# Mutating a minibinder against a Streptomyces SMI1 / KNR4 family protein

The target was an SMI1 / KNR4 family protein from Streptomyces.

Target sequence: MVWWAERFLWDGERPEWTWAPLKSVGPIRFGQSKEEVSAALGEPITAWDAKKYARWYPFDGVGIDTYYDQKTQTLAAVAVDACRGPQVSLDGTPLVGRLPSELETWLKETASTLEDPTLPEYVDGLRFGPRGEPYLLSLGLVLRCQQNGDHARCRPVFLAPQWAMRGQEWIEDLIPDTEWLTY

Starting binder sequence: MTAEELYRRLPGWQRQIVIMYLDMAKRKGVRTPEELRDLVEARKGLIEGMTEEEKEIFRRVLFEFFEEMVR

The predicted pose of the binder on its target:
Amino acid sequence: MVWWAERFLWDGERPEWTWAPLKSVGPIRFGQSKEEVSAALGEPITAWDAKKYARWYPFDGVGIDTYYDQKTQTLAAVAVDACRGPQVSLDGTPLVGRLPSELETWLKETASTLEDPTLPEYVDGLRFGPRGEPYLLSLGLVLRCQQNGDHARCRPVFLAPQWAMRGQEWIEDLIPDTEWLTY
Amino acid sequence: MTAEELYRRLPGWQRQIVIMYLDMAKRKGVRTPEELRDLVEARKGLIEGMTEEEKEIFRRVLFEFFEEMVR
């Protein structure tokens, strides 16, 4: 049993972060360098870890993983740990750590206002990636799951606009395989 | 109806759970339907939000996809 399953923060225990779709997640902004992200979080990056994690950096103390565009070396995705991460809400709906079934209605309603539900790849107004993840690309959101004991908990991945515009198939080539193994 | 057609008709959260079980099975070296049933039982909390009808459809999709994966 590793730290993934040992500690789960309830809503009252989580810092609350403001999410500005396609722009920022809490104190960090898409377009920042790894060093600027470190400074904004108040979480140092060691020189050894900076070399090891060229395309991403885990801020375990904060409860997020950050991913960087290889061409620009700037923040392009933020994954929020479902167990230990800050809470991120949209219009009063908290996303982090929810059971996937709890967010199904929210996803369908949100997608119906943002996506074209007549496209053949959509089911109930949602677009899905090859691992079944619902995508809300207009907001730069991939709503992934992370295992917590015997349950799956929502682990949102927030995208920069240039990654959101590429679509779900391309996103798997950009984010390291370890992100796709959180269960 | 084919397993693929059924998969695309599952609620979004159930589609993700199918893939989660298959990925777990691959990493653990699960090779038989009996081993897959044991995995589902060990992690049955993942499907507790489903009705019995939903579970039947879910299991058909999961096991048929598994057969293709291990073939």
């Amino acid at each position: 049993m590793v730290w993934w399953a040992e500690r789960f923060l309830w809503d009252g225990e989580r810092p609350e972060w403001t999410w500005a779709p396609l722009k920022s997640v809490g104190p960090i902004r898409f377009g920042q360098s790894k060093e600027e992200v470190s400074a904004a979080l108040g979480e140092p990056i060691t020189a050894w870890d900076a070399k090891k994690y060229a395309r991403w950096y885990p801020f375990d103390g904060v409860g997020i993983d950050t991913y960087y565009d290889q061409k620009t070396q700037t923040l392009a995705a933020v994954a929020v740990d479902a167990c230990r991460g800050p809470q991120v809400s949209l219009d009063g709906t908290p996303l982090v750590g929810r059971l996937p079934s709890e967010l199904e209605t929210w996803l369908k309603e949100t997608a119906s206002t943002l996506e074209d539900p007549t496209l053949p790849e959509y089911v109930d107004g949602l677009r899905f990636g090859p691992r079944g993840e619902p995508y809300l690309l207009s907001l730069g959101l991939v709503l992934r799951c992370q295992q917590n004991g015997d349950h799956a908990r929502c682990r949102p991945v927030f995208l920069a606009p240039q990654w959101a515009m590429r679509g779900q198939e391309w996103i798997e080539d950009l984010i390291p395989d370890t992100e796709w193994l959180t269960y | 109806m084919t397993a693929e057609e059924l998969y695309r008709r599952l609620p979004g959260w159930q589609r993700q759970i199918v893939i989660m079980y298959l990925d777990m099975a691959k990493r653990k070296g699960v090779r038989t339907p009996e081993e897959l049933r044991d995995l589902v039982e060990a992690r049955k909390g993942l499907i507790e939000g489903m009705t019995e009808e939903e579970k039947e459809i879910f299991r058909r999709v999961l096991f048929e996809f598994f057969e293709e994966m291990v073939r």

All structures and binding effects here were computed, and experiments might show something different.

Trial 1. The binder mutations R8K and D23E together were predicted to leave binding about the same. Position 8, in the first helix, went from brushing the target's Val123 to having no steady contact. In the second helix, Asp23 had formed a salt bridge with the target's Arg131 and a hydrogen bond to its Tyr183, whereas the longer Glu23 only packed against Tyr183. The binder's Arg27 also lost its contacts, so these interactions seemed to count for little. The starting sequence remained the best design so far.

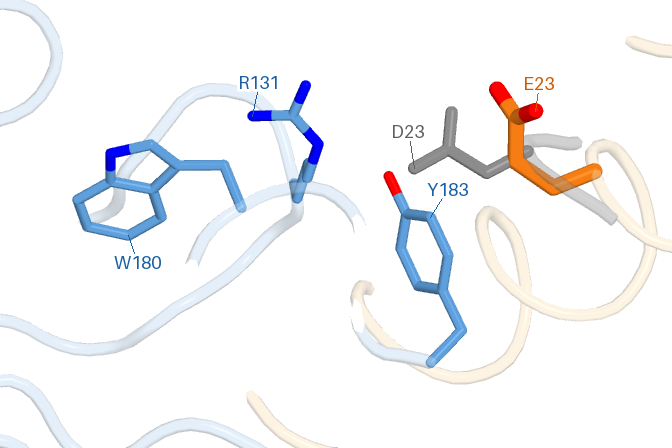
D23E is shown with the old side chain in gray, the new one in orange, and the target's Arg131, Trp180 and Tyr183 in blue. Each close-up shows one of several predicted models, with close polar atoms joined by dashes; a bond that most other predictions lack is treated as absent in the text.

Trial 2. Q16W made the design less likely to bind, by the model. Gln16, in the binder's second helix, had rested against the target's Gly132 and Glu133, but the tryptophan variant could not be placed with confidence. A bulky double ring may fit poorly where a slender, polar side chain lay close to the target. The mutation was dropped.

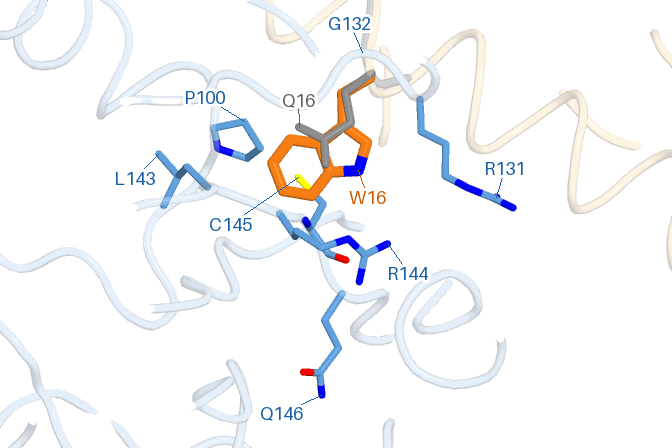
Q16W is laid onto the earlier design's pose, near the target's Arg131, Gly132, Leu143 and Cys145.

Trial 3. The pair M20W and G45K was predicted to diminish binding. The binder's Met20 had packed against the target's Cys145, Ala152 and Tyr183, while Gly45, in the binder's fourth helix, had grazed the target's Asp150 and His151. No reliable pose emerged for the variant. Both mutations added bulk at the interface, so either could have been responsible, and neither was kept.

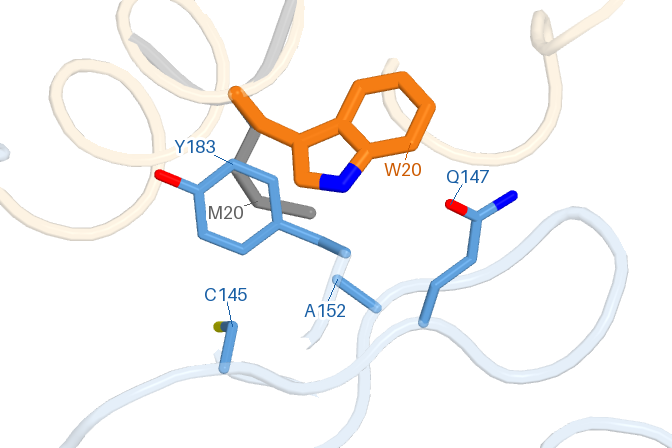
M20W is overlaid on the earlier pose, with the target's Cys145, Gln147, Ala152 and Tyr183.

Trial 4. With W13F and Q16R, the model rated binding less likely. The binder's Trp13 had covered the target's Pro100 and Ser101, and phenylalanine offered a smaller ring for that job. Arginine at position 16 may have brought unwelcome positive charge near the target's Arg131 and Arg144. The pose was too uncertain to support either explanation, and the pair was set aside.

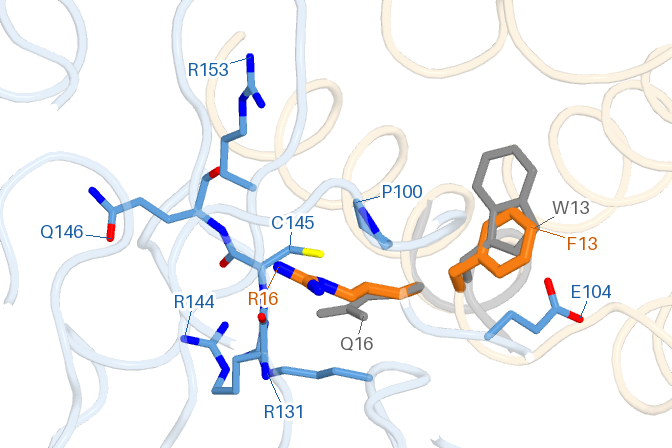
Q16R and W13F are placed on the earlier pose, near the target's Pro100, Glu104, Arg131 and Arg144.

Trial 5. Combining Q16H with M20Y was predicted to diminish binding. Two flexible side chains on the binder's second helix became rigid rings, one facing the target's Gly132 and the other its Cys145 and Tyr183. Rings might follow this surface less easily, although the model gave no dependable arrangement to inspect. The starting design stayed in place.

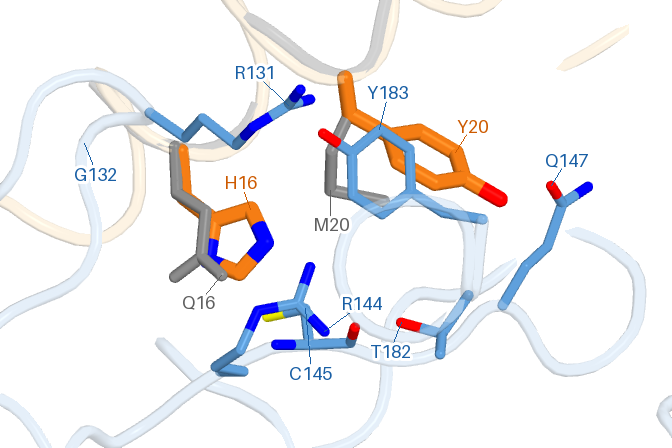
Q16H and M20Y are laid onto the earlier pose, beside the target's Gly132, Cys145, Gln147 and Tyr183.

Trial 6. Q16R paired with D23E left the design less likely to bind, by the model. Again there was no trustworthy pose from which to read new contacts. Because D23E had been tolerated alongside R8K in trial 1, suspicion fell mainly on replacing the binder's neutral Gln16 with a longer, charged residue. Neither mutation was carried forward.

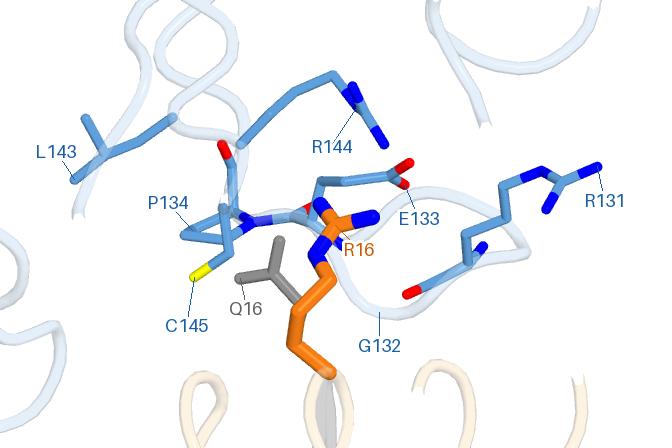
Q16R is overlaid on the earlier pose, among the target's Arg131, Gly132, Glu133 and Arg144.

Trial 7. I19F and R43Y together were predicted to boost binding greatly. In the binder's second helix, Phe19 packed on the target's Arg131 as isoleucine had, but offered an aromatic face, often a good partner for arginine's flat, charged group. In a binder loop, Arg43 had leaned on the target's Gln147, whereas Tyr43 only skimmed that region. The binder's Arg15, Ile17 and Met20 gained packing on the target's Gly132, Ala152 and Gln147, respectively, though hydrogen bonds to its Tyr183 were lost. This trial alone could not divide the credit, and both mutations entered the best design so far.

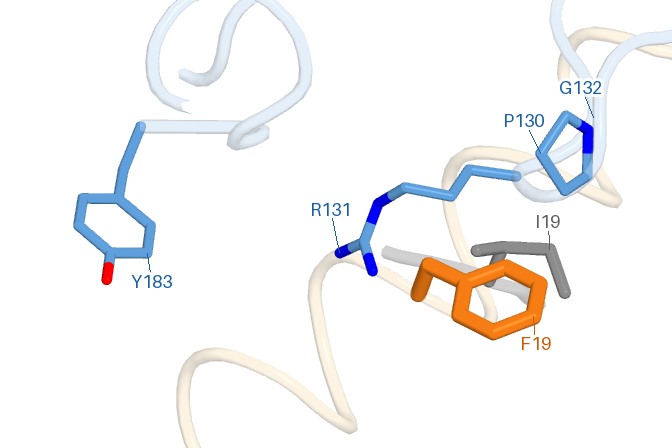
I19F is shown with the target's Pro130, Arg131, Gly132 and Tyr183.

Trial 8. By the model, M24T made binding less likely. In the best design so far, Met24 reached from the second helix to pack on the target's Gln147, which threonine hardly touched. The shorter side chain probably lacked the reach, and its branching close to the backbone also tends to suit helices poorly. Methionine was retained.

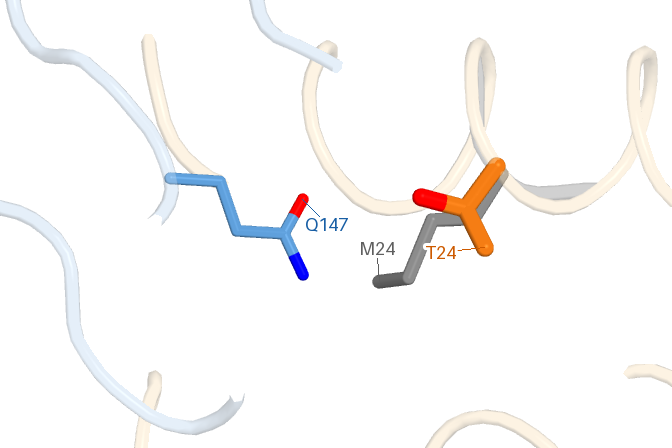
M24T is shown beside the target's Gln147.

Trial 9. D38E was predicted to boost binding. Position 38 lay in the binder's third helix, and neither aspartate nor glutamate there made a lasting contact with the target, so the contacts did not explain the gain. Glutamate generally favors helices more than aspartate and may have steadied the binder's fold. Glu38 became part of the best design so far.

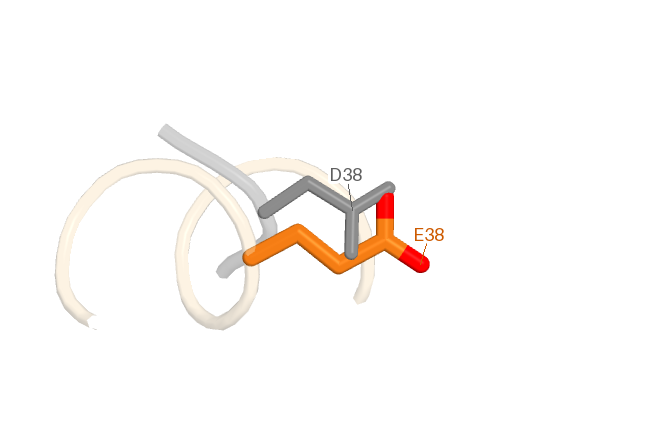
D38E is shown with no target residue close enough to be drawn.

Trial 10. The reversal F19I made the design far less likely to bind, by the model. Where Phe19 had packed on the target's Arg131, isoleucine made only glancing contact with that residue and Thr182. The binder's Gln16 lost a hydrogen bond to the backbone of the target's Leu143, although the binder's Tyr7 gained one to the backbone of the target's Pro130. This single change showed that phenylalanine mattered in its own right, and Phe19 stayed.

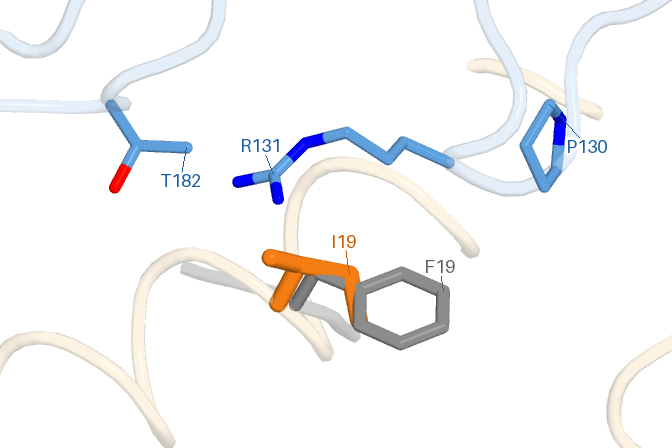
F19I is shown near the target's Pro130, Arg131 and Thr182.

Trial 11. G45S was predicted to diminish binding sharply. The backbone of the binder's Gly45 had been hydrogen-bonded to the target's Asp150, and with serine the model could not settle on a pose. Glycine permits backbone shapes and close approaches that are harder for other residues, which may explain why so small a change cost so much. Glycine was kept.

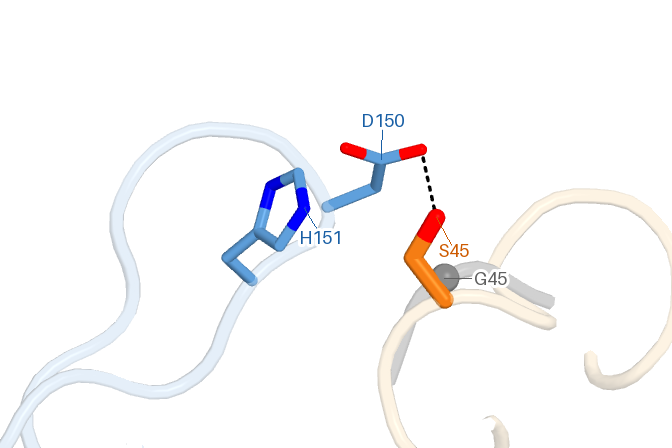
G45S is shown with the target's Asp150 and His151.

Trial 12. With M24L and E56K, the design became far more likely to bind, by the model. Met24 had by now only a light contact with the target's Gln147, whereas Leu24 packed against it. Position 56, in the binder's fifth helix, had no steady target contact with either charge. Elsewhere, the backbones of the binder's Gly12 and Trp13 gained hydrogen bonds to the target's Glu104, and the binder's Tyr7 bonded to the target's backbone at Pro130. The binder lost its Asp23 salt bridge and the backbone bond from its Leu46 to the target's Asp150. Leucine may have seated the second helix better, but neither mutation was tested alone. Both joined the best design so far.

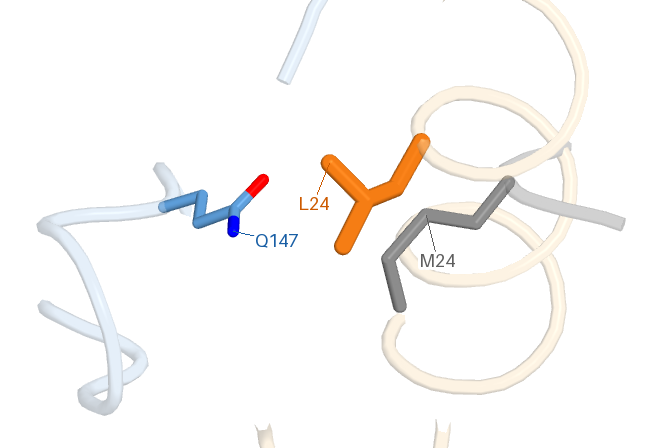
M24L is shown next to the target's Gln147.

Trial 13. F19R was predicted to diminish binding greatly. Arg19 still packed on the target's Arg131 and made a hydrogen bond to the backbone of its Trp180, but it put two positive charges close together. The binder's Ile17 and Met20 also lost packing on the target's Ala152 and Tyr183, respectively. Repulsion and the missing ring plausibly outweighed the new bond, and the mutation was discarded.

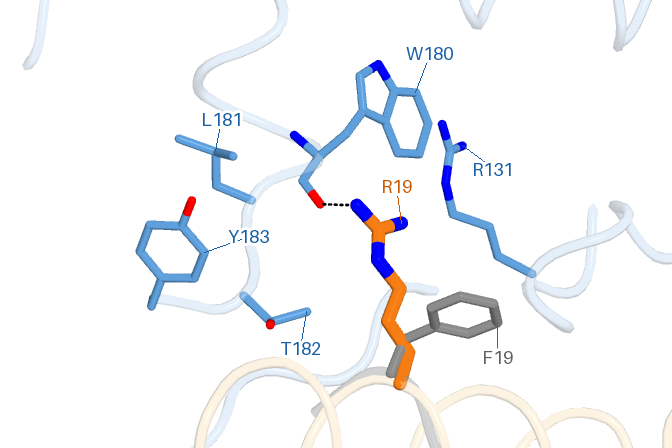
F19R is shown among the target's Arg131, Trp180, Thr182 and Tyr183.

Trial 14. F19L left the design much less likely to bind, by the model. Leucine touched the same target residues as phenylalanine, Arg131 and Tyr183, so its partners alone did not explain the drop. Farther along the helix, the binder's backbone bonds to the target's Glu104 gave way to a side-chain bond from the binder's Trp13, and its Arg15 left the target's Phe128. Hydrophobicity alone was apparently insufficient to hold the helix in position, and Phe19 was retained.

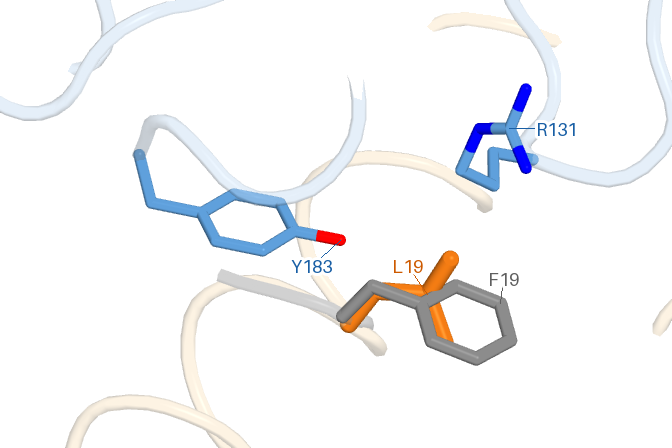
F19L is shown with the target's Arg131 and Tyr183.

Trial 15. Together, F19Y and G45P were predicted to diminish binding steeply. Tyr19 kept contact with the target's Arg131 but not its Tyr183. Pro45 packed on the target's Asp150 and His151 without the hydrogen bond glycine had made, consistent with proline's lack of a backbone NH. The binder regained its Asp23 salt bridge and Leu46 backbone bond, but lost its bonds to the target's Glu104 and Pro130. Either mutation could have driven this exchange, and neither was adopted.

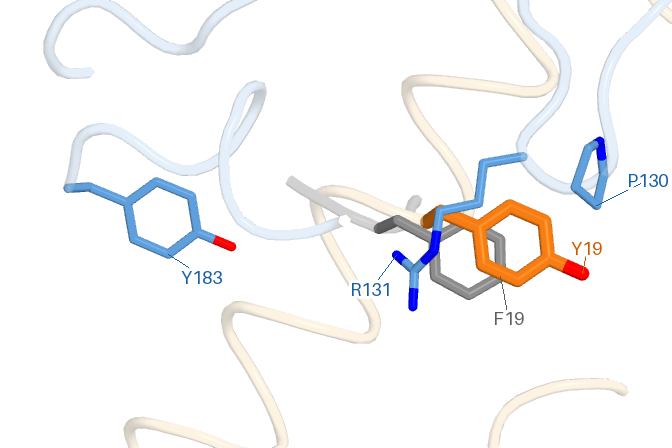
F19Y is shown near the target's Pro130, Arg131 and Tyr183.

Trial 16. After R15Y, the model rated the design far less likely to bind. Arg15 had stretched from the binder's second helix across the target's Phe128 and Gly132, while tyrosine merely brushed Arg131 and Gly132. The helix also lost hydrogen bonds to the target's Glu104 and Leu143, and new contacts with its Asp150 did not compensate. A long, flexible side chain seemed to suit this spot better than a stiff ring, and Arg15 stayed.

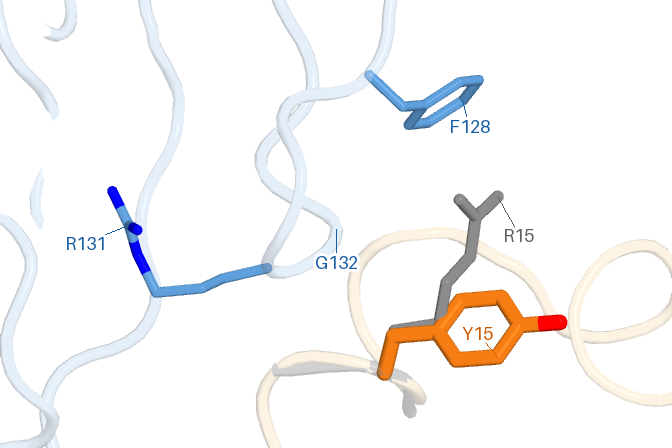
R15Y is shown beside the target's Phe128, Arg131 and Gly132.

Trial 17. F19Y with M20L was predicted to diminish binding. Tyr19 again lacked the packing on the target's Tyr183. Leu20 held on to the target's Cys145 and Ala152 and reached Thr182, but gave up methionine's contacts with Gln146, Gln147 and Tyr183. The binder's Arg15 and Ile17 lost packing too. Unbranched methionine may spread better across this surface, though its part could not be separated from that of position 19. The pair was dropped.

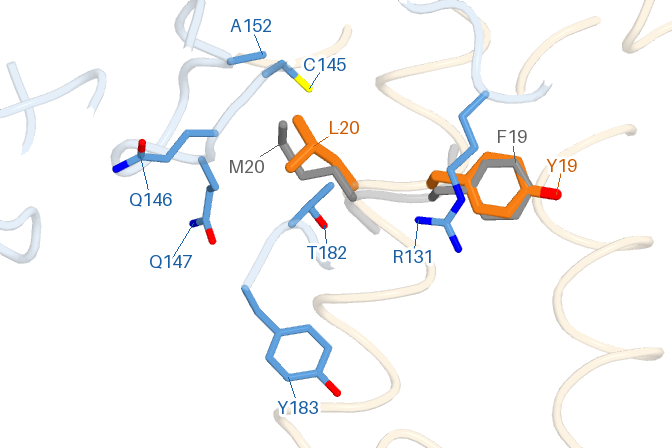
M20L and F19Y are shown with the target's Arg131, Cys145, Gln147, Ala152 and Tyr183.

Trial 18. W13R and Q16P made binding far less likely, by the model. The binder's Trp13 had packed on the target's Pro100, Ser101 and Glu104, and its Gln16 had hydrogen-bonded to the target's backbone at Arg131, Leu143 and Cys145. The variant had no convincing pose. Proline removed the side-chain amide and probably distorted the helix, while arginine replaced a broad aromatic surface, so both were plausible causes. Neither was kept.

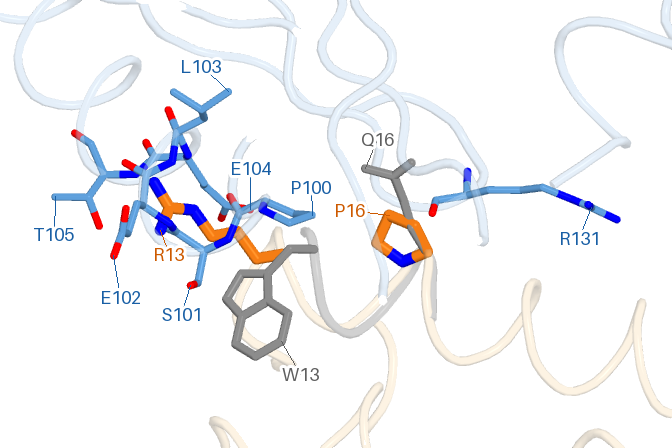
Q16P and W13R are laid onto the earlier pose, near the target's Pro100, Ser101, Glu104 and Arg131.

The best design overall was the one from trial 12, carrying I19F, M24L, D38E, R43Y and E56K. By the model, it was far more likely to bind than the starting design, and its interface was predicted with confidence.

Final binder sequence: MTAEELYRRLPGWQRQIVFMYLDLAKRKGVRTPEELRELVEAYKGLIEGMTEEEKKIFRRVLFEFFEEMVR

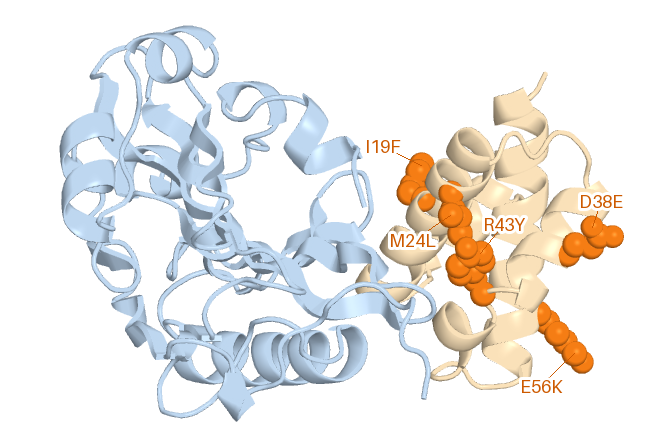
The whole final complex is shown with the target in pale blue, the binder in pale orange, and the side chains that differ from the start as orange spheres.

For this target, the predictions favored an interface carried by the binder's second helix. The clearest preference was for phenylalanine at position 19, against the target's Arg131 and Tyr183. Position 16 appeared to want a slim, neutral glutamine able to hydrogen-bond to the target's backbone, and position 15 a long arginine lying over the target's Phe128 and Gly132. Position 24 suited a helix-friendly hydrophobic residue, such as leucine, that could reach the target's Gln147. The binder's broad Trp13 and flexible Met20 also looked worth keeping, although they were only ever changed in pairs.

Around that core, the predictions favored glycine at binder position 45, its backbone bonded to the target's Asp150, and glutamate at binder position 38, away from the interface. Backbone hydrogen bonds to the target's Glu104 accompanied the best result, whereas the binder's Asp23 salt bridge seemed dispensable. The single mutations argued against aliphatic or positively charged residues at 19, tyrosine at 15, tryptophan at 16, threonine at 24 and serine at 45. Less directly, the pairs argued against tyrosine at 19, arginine or histidine at 16, large rings at 20, and proline at 16 or 45.